Engineer: The target is the bacterial quinol monooxygenase YgiN: MTQLALIIRHQTRPGQRDQVRKVWETHLAPAVDGNPGHLAYFYCFDDTDPDAISAFQVYDSAESSQQFLQTAAYAAYLRDVEPLLTGPPQVTPLTPVWSKRPTASGDRVDVV

The starting nanobody, numbered sequentially along its chain, is: QLQLVESGGGLVQPGGSLRLSCEASGFTSNPTIVYWYRQAPGKQRELVAFIYTNVLTYYADSVKGRFTISRDNAKNTVYLQMNSLRPEDTAIYYCVTPVKVGGKNYHYWGKGTPVTVSS

Here is the predicted structure of the unmutated complex.
Amino acid sequence: MTQLALIIRHQTRPGQRDQVRKVWETHLAPAVDGNPGHLAYFYCFDDTDPDAISAFQVYDSAESSQQFLQTAAYAAYLRDVEPLLTGPPQVTPLTPVWSKRPTASGDRVDVV
Amino acid sequence: QLQLVESGGGLVQPGGSLRLSCEASGFTSNPTIVYWYRQAPGKQRELVAFIYTNVLTYYADSVKGRFTISRDNAKNTVYLQMNSLRPEDTAIYYCVTPVKVGGKNYHYWGKGTPVTVSS
């Protein structure tokens, strides 16, 4: 299975970035935490645009991405967030070509 | 000039079908994601469906099982096949894609294609 990475950018209406975060935390944070198909998720405020959010995420497969899009949590998020955005999110698909290995379990890096 | 043009709307009886088209022109490559939205008079605009790349689709619960989104990359066109239409599907339907041009993010919206479902 080939991993799928995405950067998703939301442009919020002026002054609405904190409210968009609250909508995301209500609907998506628990769903992401409970989703084994999400390998990574970073929900970030843009430090150069006070009304922009970027989320970097990695799924273990395109199928996992499709399954997450079909959840009730995702539908509820889209419904509630749409009035707070200037338009639909920008999605940039990415292929991971290198990643830092986890240090948990037997993958620990030893200094020689 | 970047453009999205919707077509295929019209008047149809309940239970009927329509196929909407969203043709993209002026793009150097196919848009990564294309959304269909609709807006009925006096209501908020709502997401209907989207297609991301050529494989992954989303449908709102209100249209799931009745609408099918698809893409023809050779024609740079996204389709929305609407079956088993109901009066509550009456709206202006818009396609939209976000793009980055010159380092800036833009949303390219079509002008919309009206769909009326009534007896």

Analyst: Every structure and change in binding discussed here is a computational prediction, with no laboratory measurement behind it.

Engineer: What does P98I, in the binder's CDR3, do?

Analyst: It is predicted to be deleterious, so the starting design remains the incumbent. The binder's Pro98 rests against the target's Pro89 and Gln90, whereas the isoleucine mutant cannot be placed reliably on the target. Proline restricts the backbone, so it may hold this loop in a useful shape.

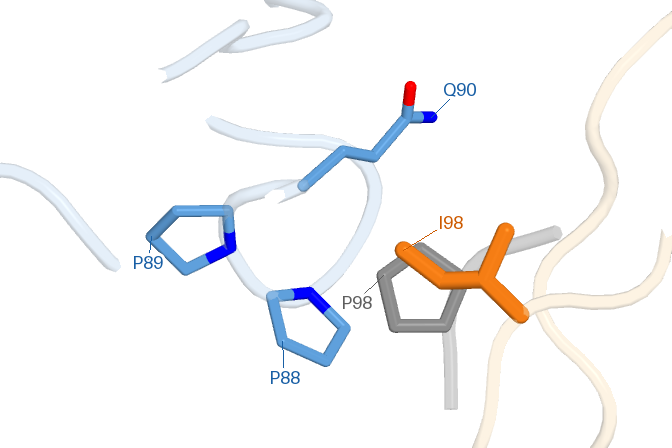
P98I is shown with the old side chain in gray, the new one in orange, and the target's Pro88, Pro89 and Gln90 in blue. Throughout, dashed lines are the polar contacts of just the one model drawn; the text counts only contacts that most of the models share.

Engineer: How does Y35M in CDR1 fare?

Analyst: It ranks worse and is dropped. Tyr35 lies against the target's Pro88 and Pro89 and hydrogen bonds to the Pro89 backbone. The mutant's binding geometry is uncertain, but methionine has neither a flat ring to set against prolines nor a hydroxyl for that bond.

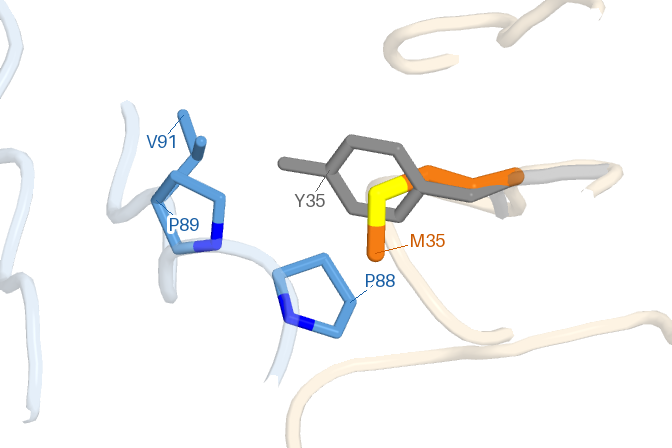
Y35M is laid onto the earlier design's pose beside the target's Pro88, Pro89 and Val91.

Engineer: And N105F, in CDR3?

Analyst: Computed binding goes up, and this mutant becomes the incumbent. Asn105 touches the target's Gln90, while phenylalanine reaches both Gln90 and Arg9. An aromatic face suits the flat ends of those side chains, which may explain the gain. Elsewhere, the binder's Arg45 no longer sits near the like charge of the target's Arg13.

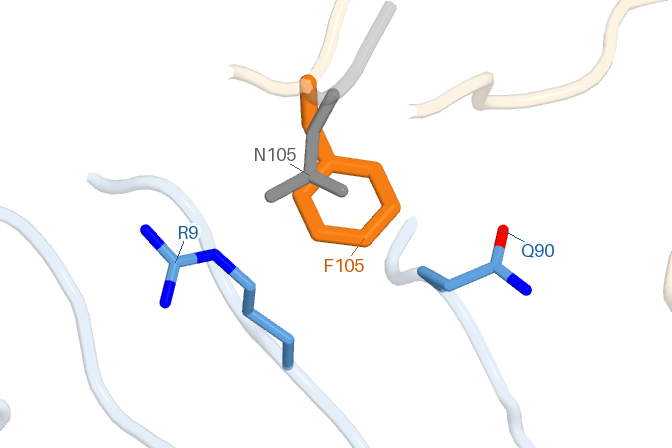
N105F appears with the target's Arg9 and Gln90.

Engineer: What happens with T53E in CDR2?

Analyst: It underperforms badly in silico and is discarded. Thr53 leans on the target's Pro93, and no dependable arrangement emerges for the mutant. A longer, charged side chain is plausibly hard to accommodate beside that nonpolar ring.

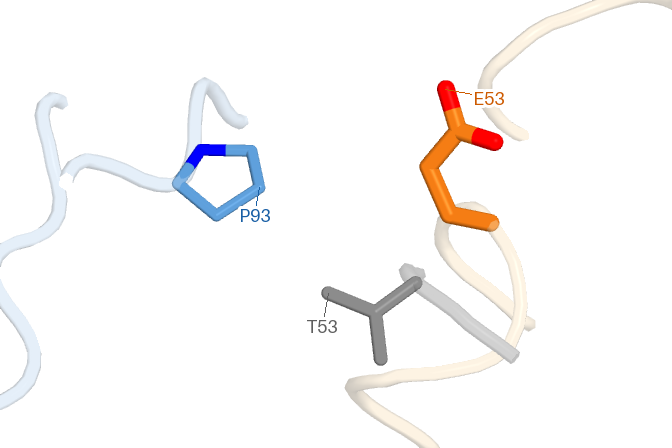
T53E is drawn next to the target's Pro93.

Engineer: What about H107Q in CDR3?

Analyst: That mutant is expected to be a much weaker binder, so histidine stays. His107 covers the target's Gly87 and Pro88 and hydrogen bonds to the Pro88 backbone. Flexible glutamine may fit this loop poorly, though the modelled complex is too uncertain to show how.

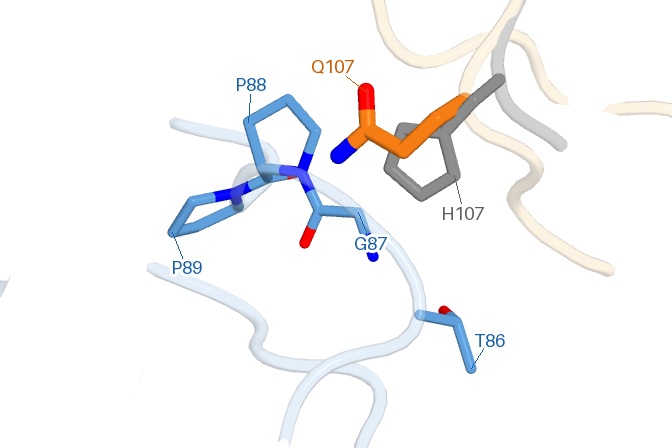
H107Q is overlaid on the earlier design's pose with the target's Thr86, Gly87, Pro88 and Pro89.

Engineer: How does P98N, also in CDR3, compare?

Analyst: It ranks far worse than the incumbent. Pro98 contacts the target's Gln90 here, and asparagine leaves the binding mode unresolved. Both a nonpolar and a polar replacement lose ground, which suggests that proline's ring and backbone constraint matter.

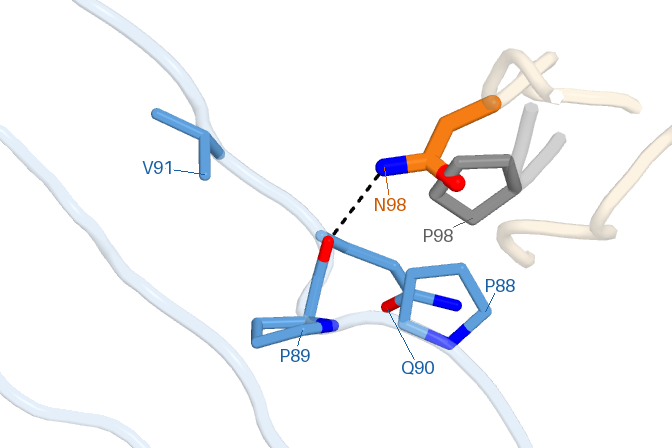
P98N is shown near the target's Pro88, Pro89, Gln90 and Val91.

Engineer: What comes of L56N in CDR2?

Analyst: It outperforms the incumbent by a wide margin in silico and is carried forward with N105F. Leu56 merely rests on the target's helical residues Ala62 and Gln66, while asparagine hydrogen bonds to the Ala62 backbone and to Gln66. A small amide seems to satisfy polar groups that leucine can only cover. The fit also changes elsewhere: the binder's Tyr52 gains a hydrogen bond to the target's Ser65 and contact with its Leu69, and the binder's Ile33 now meets the target's Gln90.

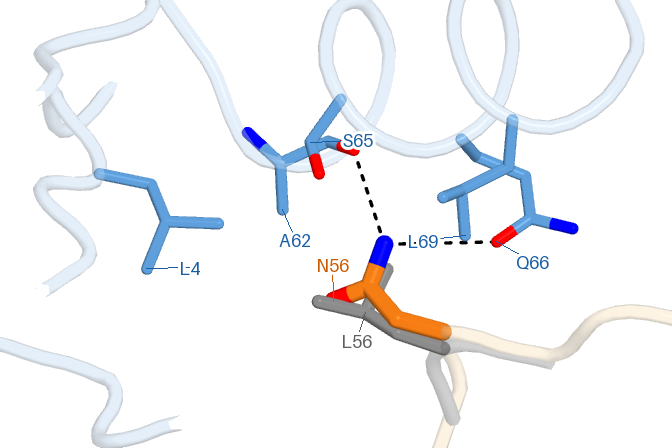
L56N appears among the target's Leu4, Ala62, Ser65, Gln66 and Leu69.

Engineer: And Y35L in CDR1?

Analyst: Computed binding goes down sharply, and tyrosine is retained. Tyr35 still sits on the target's Pro88 and Pro89 with its backbone hydrogen bond, while the leucine mutant has no trustworthy placement. Hydrophobic bulk alone appears insufficient here.

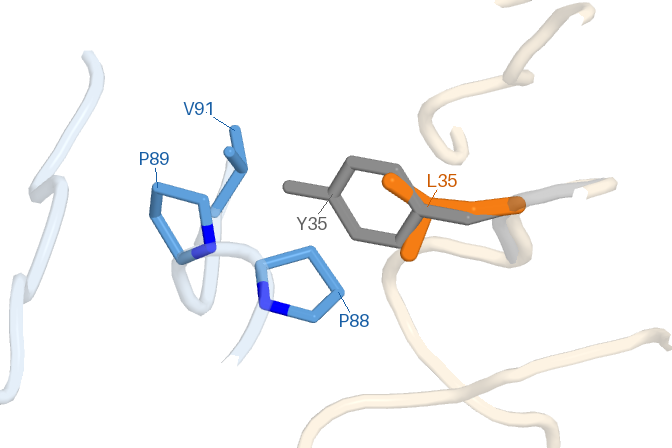
Y35L is laid onto the earlier design's pose near the target's Pro88, Pro89 and Val91.

Engineer: What does the CDR3 reversion F105N do in this background?

Analyst: It is predicted to be deleterious, so Phe105 stays. Asparagine hydrogen bonds to the target's Gln11, and the binder's Pro98 gains a backbone hydrogen bond to the target's Gln90. These apparently fail to repay the lost aromatic packing against Arg9 and Gln90.

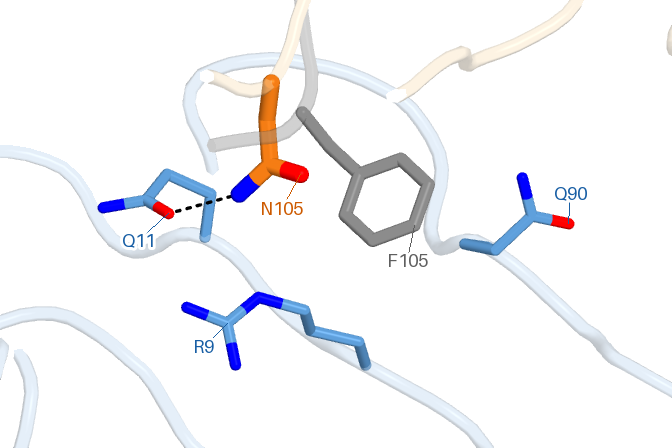
F105N is drawn with the target's Arg9, Gln11 and Gln90.

Engineer: How about F50M in CDR2?

Analyst: The mutant ranks far worse and is set aside. Phe50 spans the target's Leu69 and Tyr74, but methionine keeps only the Tyr74 contact. A broad, rigid ring probably fills this hydrophobic patch better than a flexible chain.

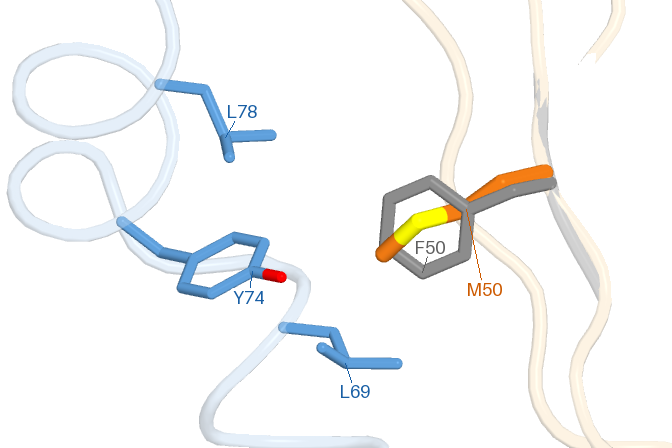
F50M is shown beside the target's Leu69, Tyr74 and Leu78.

Engineer: What is the effect of V96T in CDR3?

Analyst: It is predicted to be neutral, and the incumbent keeps valine. Both side chains only graze the target's Pro88. They are similar in shape, and so slight a contact probably makes the added hydroxyl unimportant.

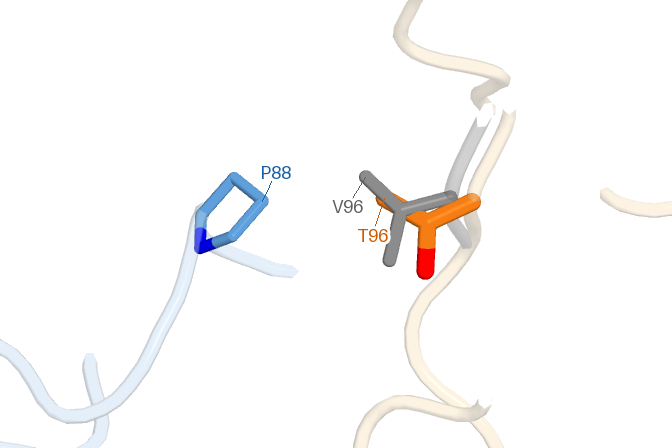
V96T appears next to the target's Pro88.

Engineer: And H107N, in the same loop?

Analyst: Computed binding is about unchanged, so the mutation is not adopted. Asparagine preserves contact with the target's Gly87 and Pro88 but loses the backbone hydrogen bond, while the binder's Val96 settles against Pro88. That bond therefore looks dispensable here. The contacts do not explain why glutamine fares so much worse, although that mutation sits in an earlier background.

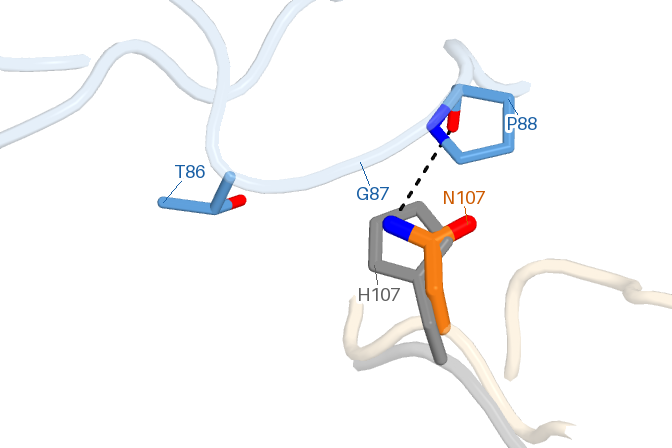
H107N is drawn with the target's Thr86, Gly87 and Pro88.

Engineer: Where does T32S in CDR1 land?

Analyst: It ranks better, joining L56N and N105F in the incumbent. Serine keeps threonine's hydrogen bonds to the target's Gln90 and the Val91 backbone, and gives up contact with Pro93. Removing the methyl may let the hydroxyl sit more comfortably, but the contacts alone do not account for the gain.

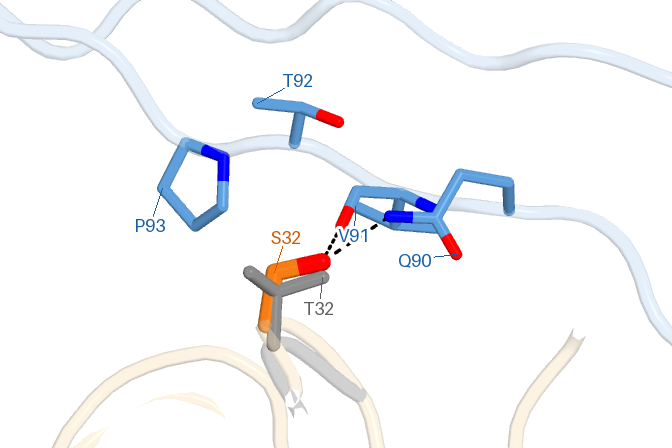
T32S is shown along the target's Gln90, Val91, Thr92 and Pro93.

Engineer: What does H107Y do in CDR3?

Analyst: It underperforms in silico and is dropped. Tyrosine touches the target's Thr86 as well as Gly87 and Pro88, but lacks histidine's backbone hydrogen bond. Since asparagine loses that bond without penalty, the larger ring may be the difficulty.

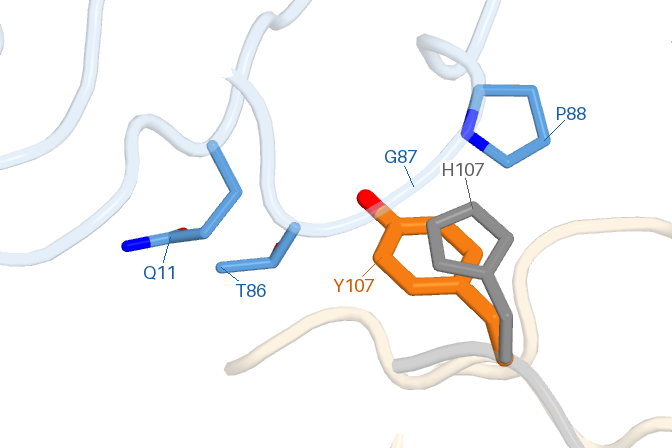
H107Y appears with the target's Gln11, Thr86, Gly87 and Pro88.

Engineer: How does Y52T in CDR2 turn out?

Analyst: This mutant is expected to be a weaker binder, so tyrosine remains. Tyr52 nestles among the target's Leu6, Leu69, Val91 and Pro93 and hydrogen bonds to Ser65, whereas threonine just brushes Val91 and Pro93. The binder's Asn54 picks up the target's Leu4 and Pro93, its Thr53 loses Pro93, and its Asn56 trades the Ala62 hydrogen bond for contact with Leu69. That reshuffling seems unable to replace the ring's reach.

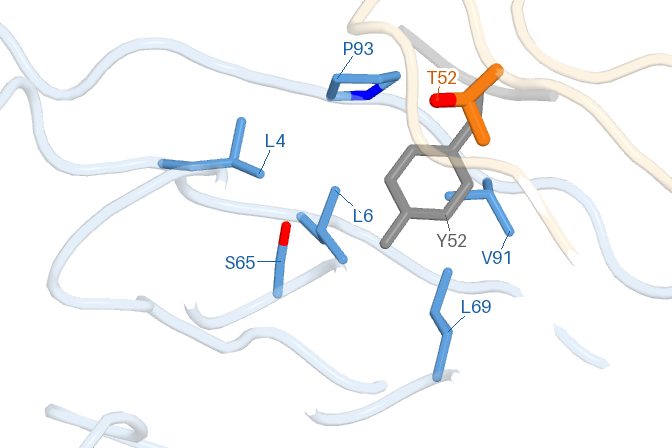
Y52T is drawn among the target's Leu4, Leu6, Ser65, Leu69, Val91 and Pro93.

Engineer: And Y58V, further along CDR2?

Analyst: Computed binding goes down, leaving the incumbent in place. Tyr58 lies against the target's Tyr74 and Leu78, while valine contacts Leu69 instead. It is probably too short to cover the same helical surface.

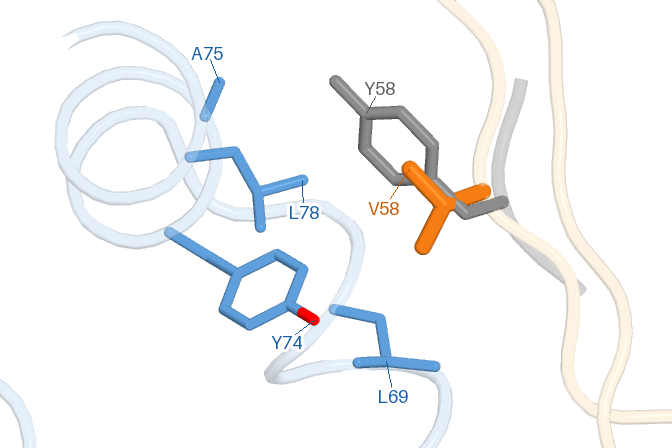
Y58V is shown with the target's Leu69, Tyr74, Ala75 and Leu78.

Engineer: What about the neighbouring mutation, T57A?

Analyst: It ranks about level, and threonine is kept. Either residue hydrogen bonds to the target's Gln66 through its own backbone, which likely explains why the side chain matters little.

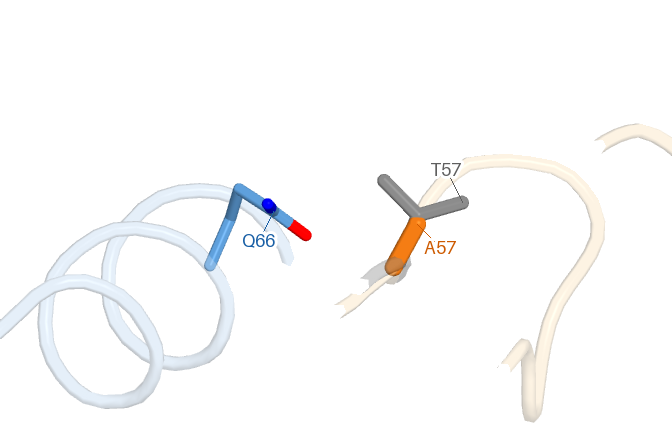
T57A appears beside the target's Gln66.

Engineer: How does Y35M in CDR1 behave on the present incumbent?

Analyst: It is predicted to be strongly deleterious and is rejected. Tyr35 holds the same contacts with the target's Pro88 and Pro89, and methionine again yields no credible bound arrangement. The mutations gathered elsewhere do not seem to make this tyrosine expendable.

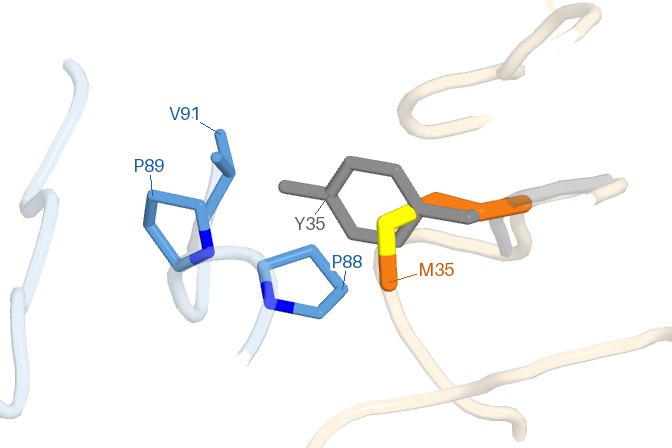
Y35M is superimposed on the earlier design's pose with the target's Pro88, Pro89 and Val91.

Engineer: Which design is best overall?

Analyst: T32S/L56N/N105F ranks far better than the start and has a confidently predicted interface. Its sequence is: QLQLVESGGGLVQPGGSLRLSCEASGFTSNPSIVYWYRQAPGKQRELVAFIYTNVNTYYADSVKGRFTISRDNAKNTVYLQMNSLRPEDTAIYYCVTPVKVGGKFYHYWGKGTPVTVSS

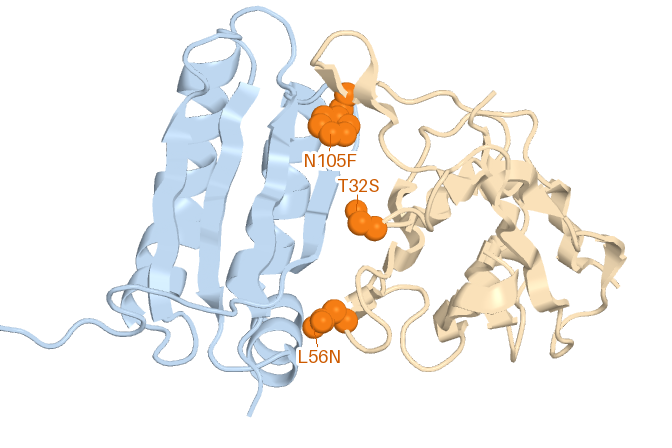
The whole final complex shows the target in pale blue and the binder in pale orange, with the side chains changed by T32S/L56N/N105F as orange spheres.

Engineer: What does this target want from a binder?

Analyst: The predictions favor an interface carried by aromatic rings. The binder's Tyr35 covers the target's Pro88 and Pro89, and its Phe105 lies against the target's Arg9 and Gln90. In CDR2, Phe50, Tyr52 and Tyr58 share the hydrophobic target surface that includes Leu6, Leu69, Tyr74, Leu78 and Val91.

Around those rings, they favor small hydrogen-bonding side chains: the binder's Asn56 facing the target's Ala62 and Gln66, and its Ser32 facing the target's Gln90 and Val91 backbone. Binder position 98 does best as proline, and 107 as histidine or asparagine, while 57 tolerates alanine and 96 tolerates threonine.

They disfavor replacing the binder's interface rings with nonaromatic side chains, putting glutamate at position 53 beside the target's Pro93, or using glutamine or tyrosine at position 107.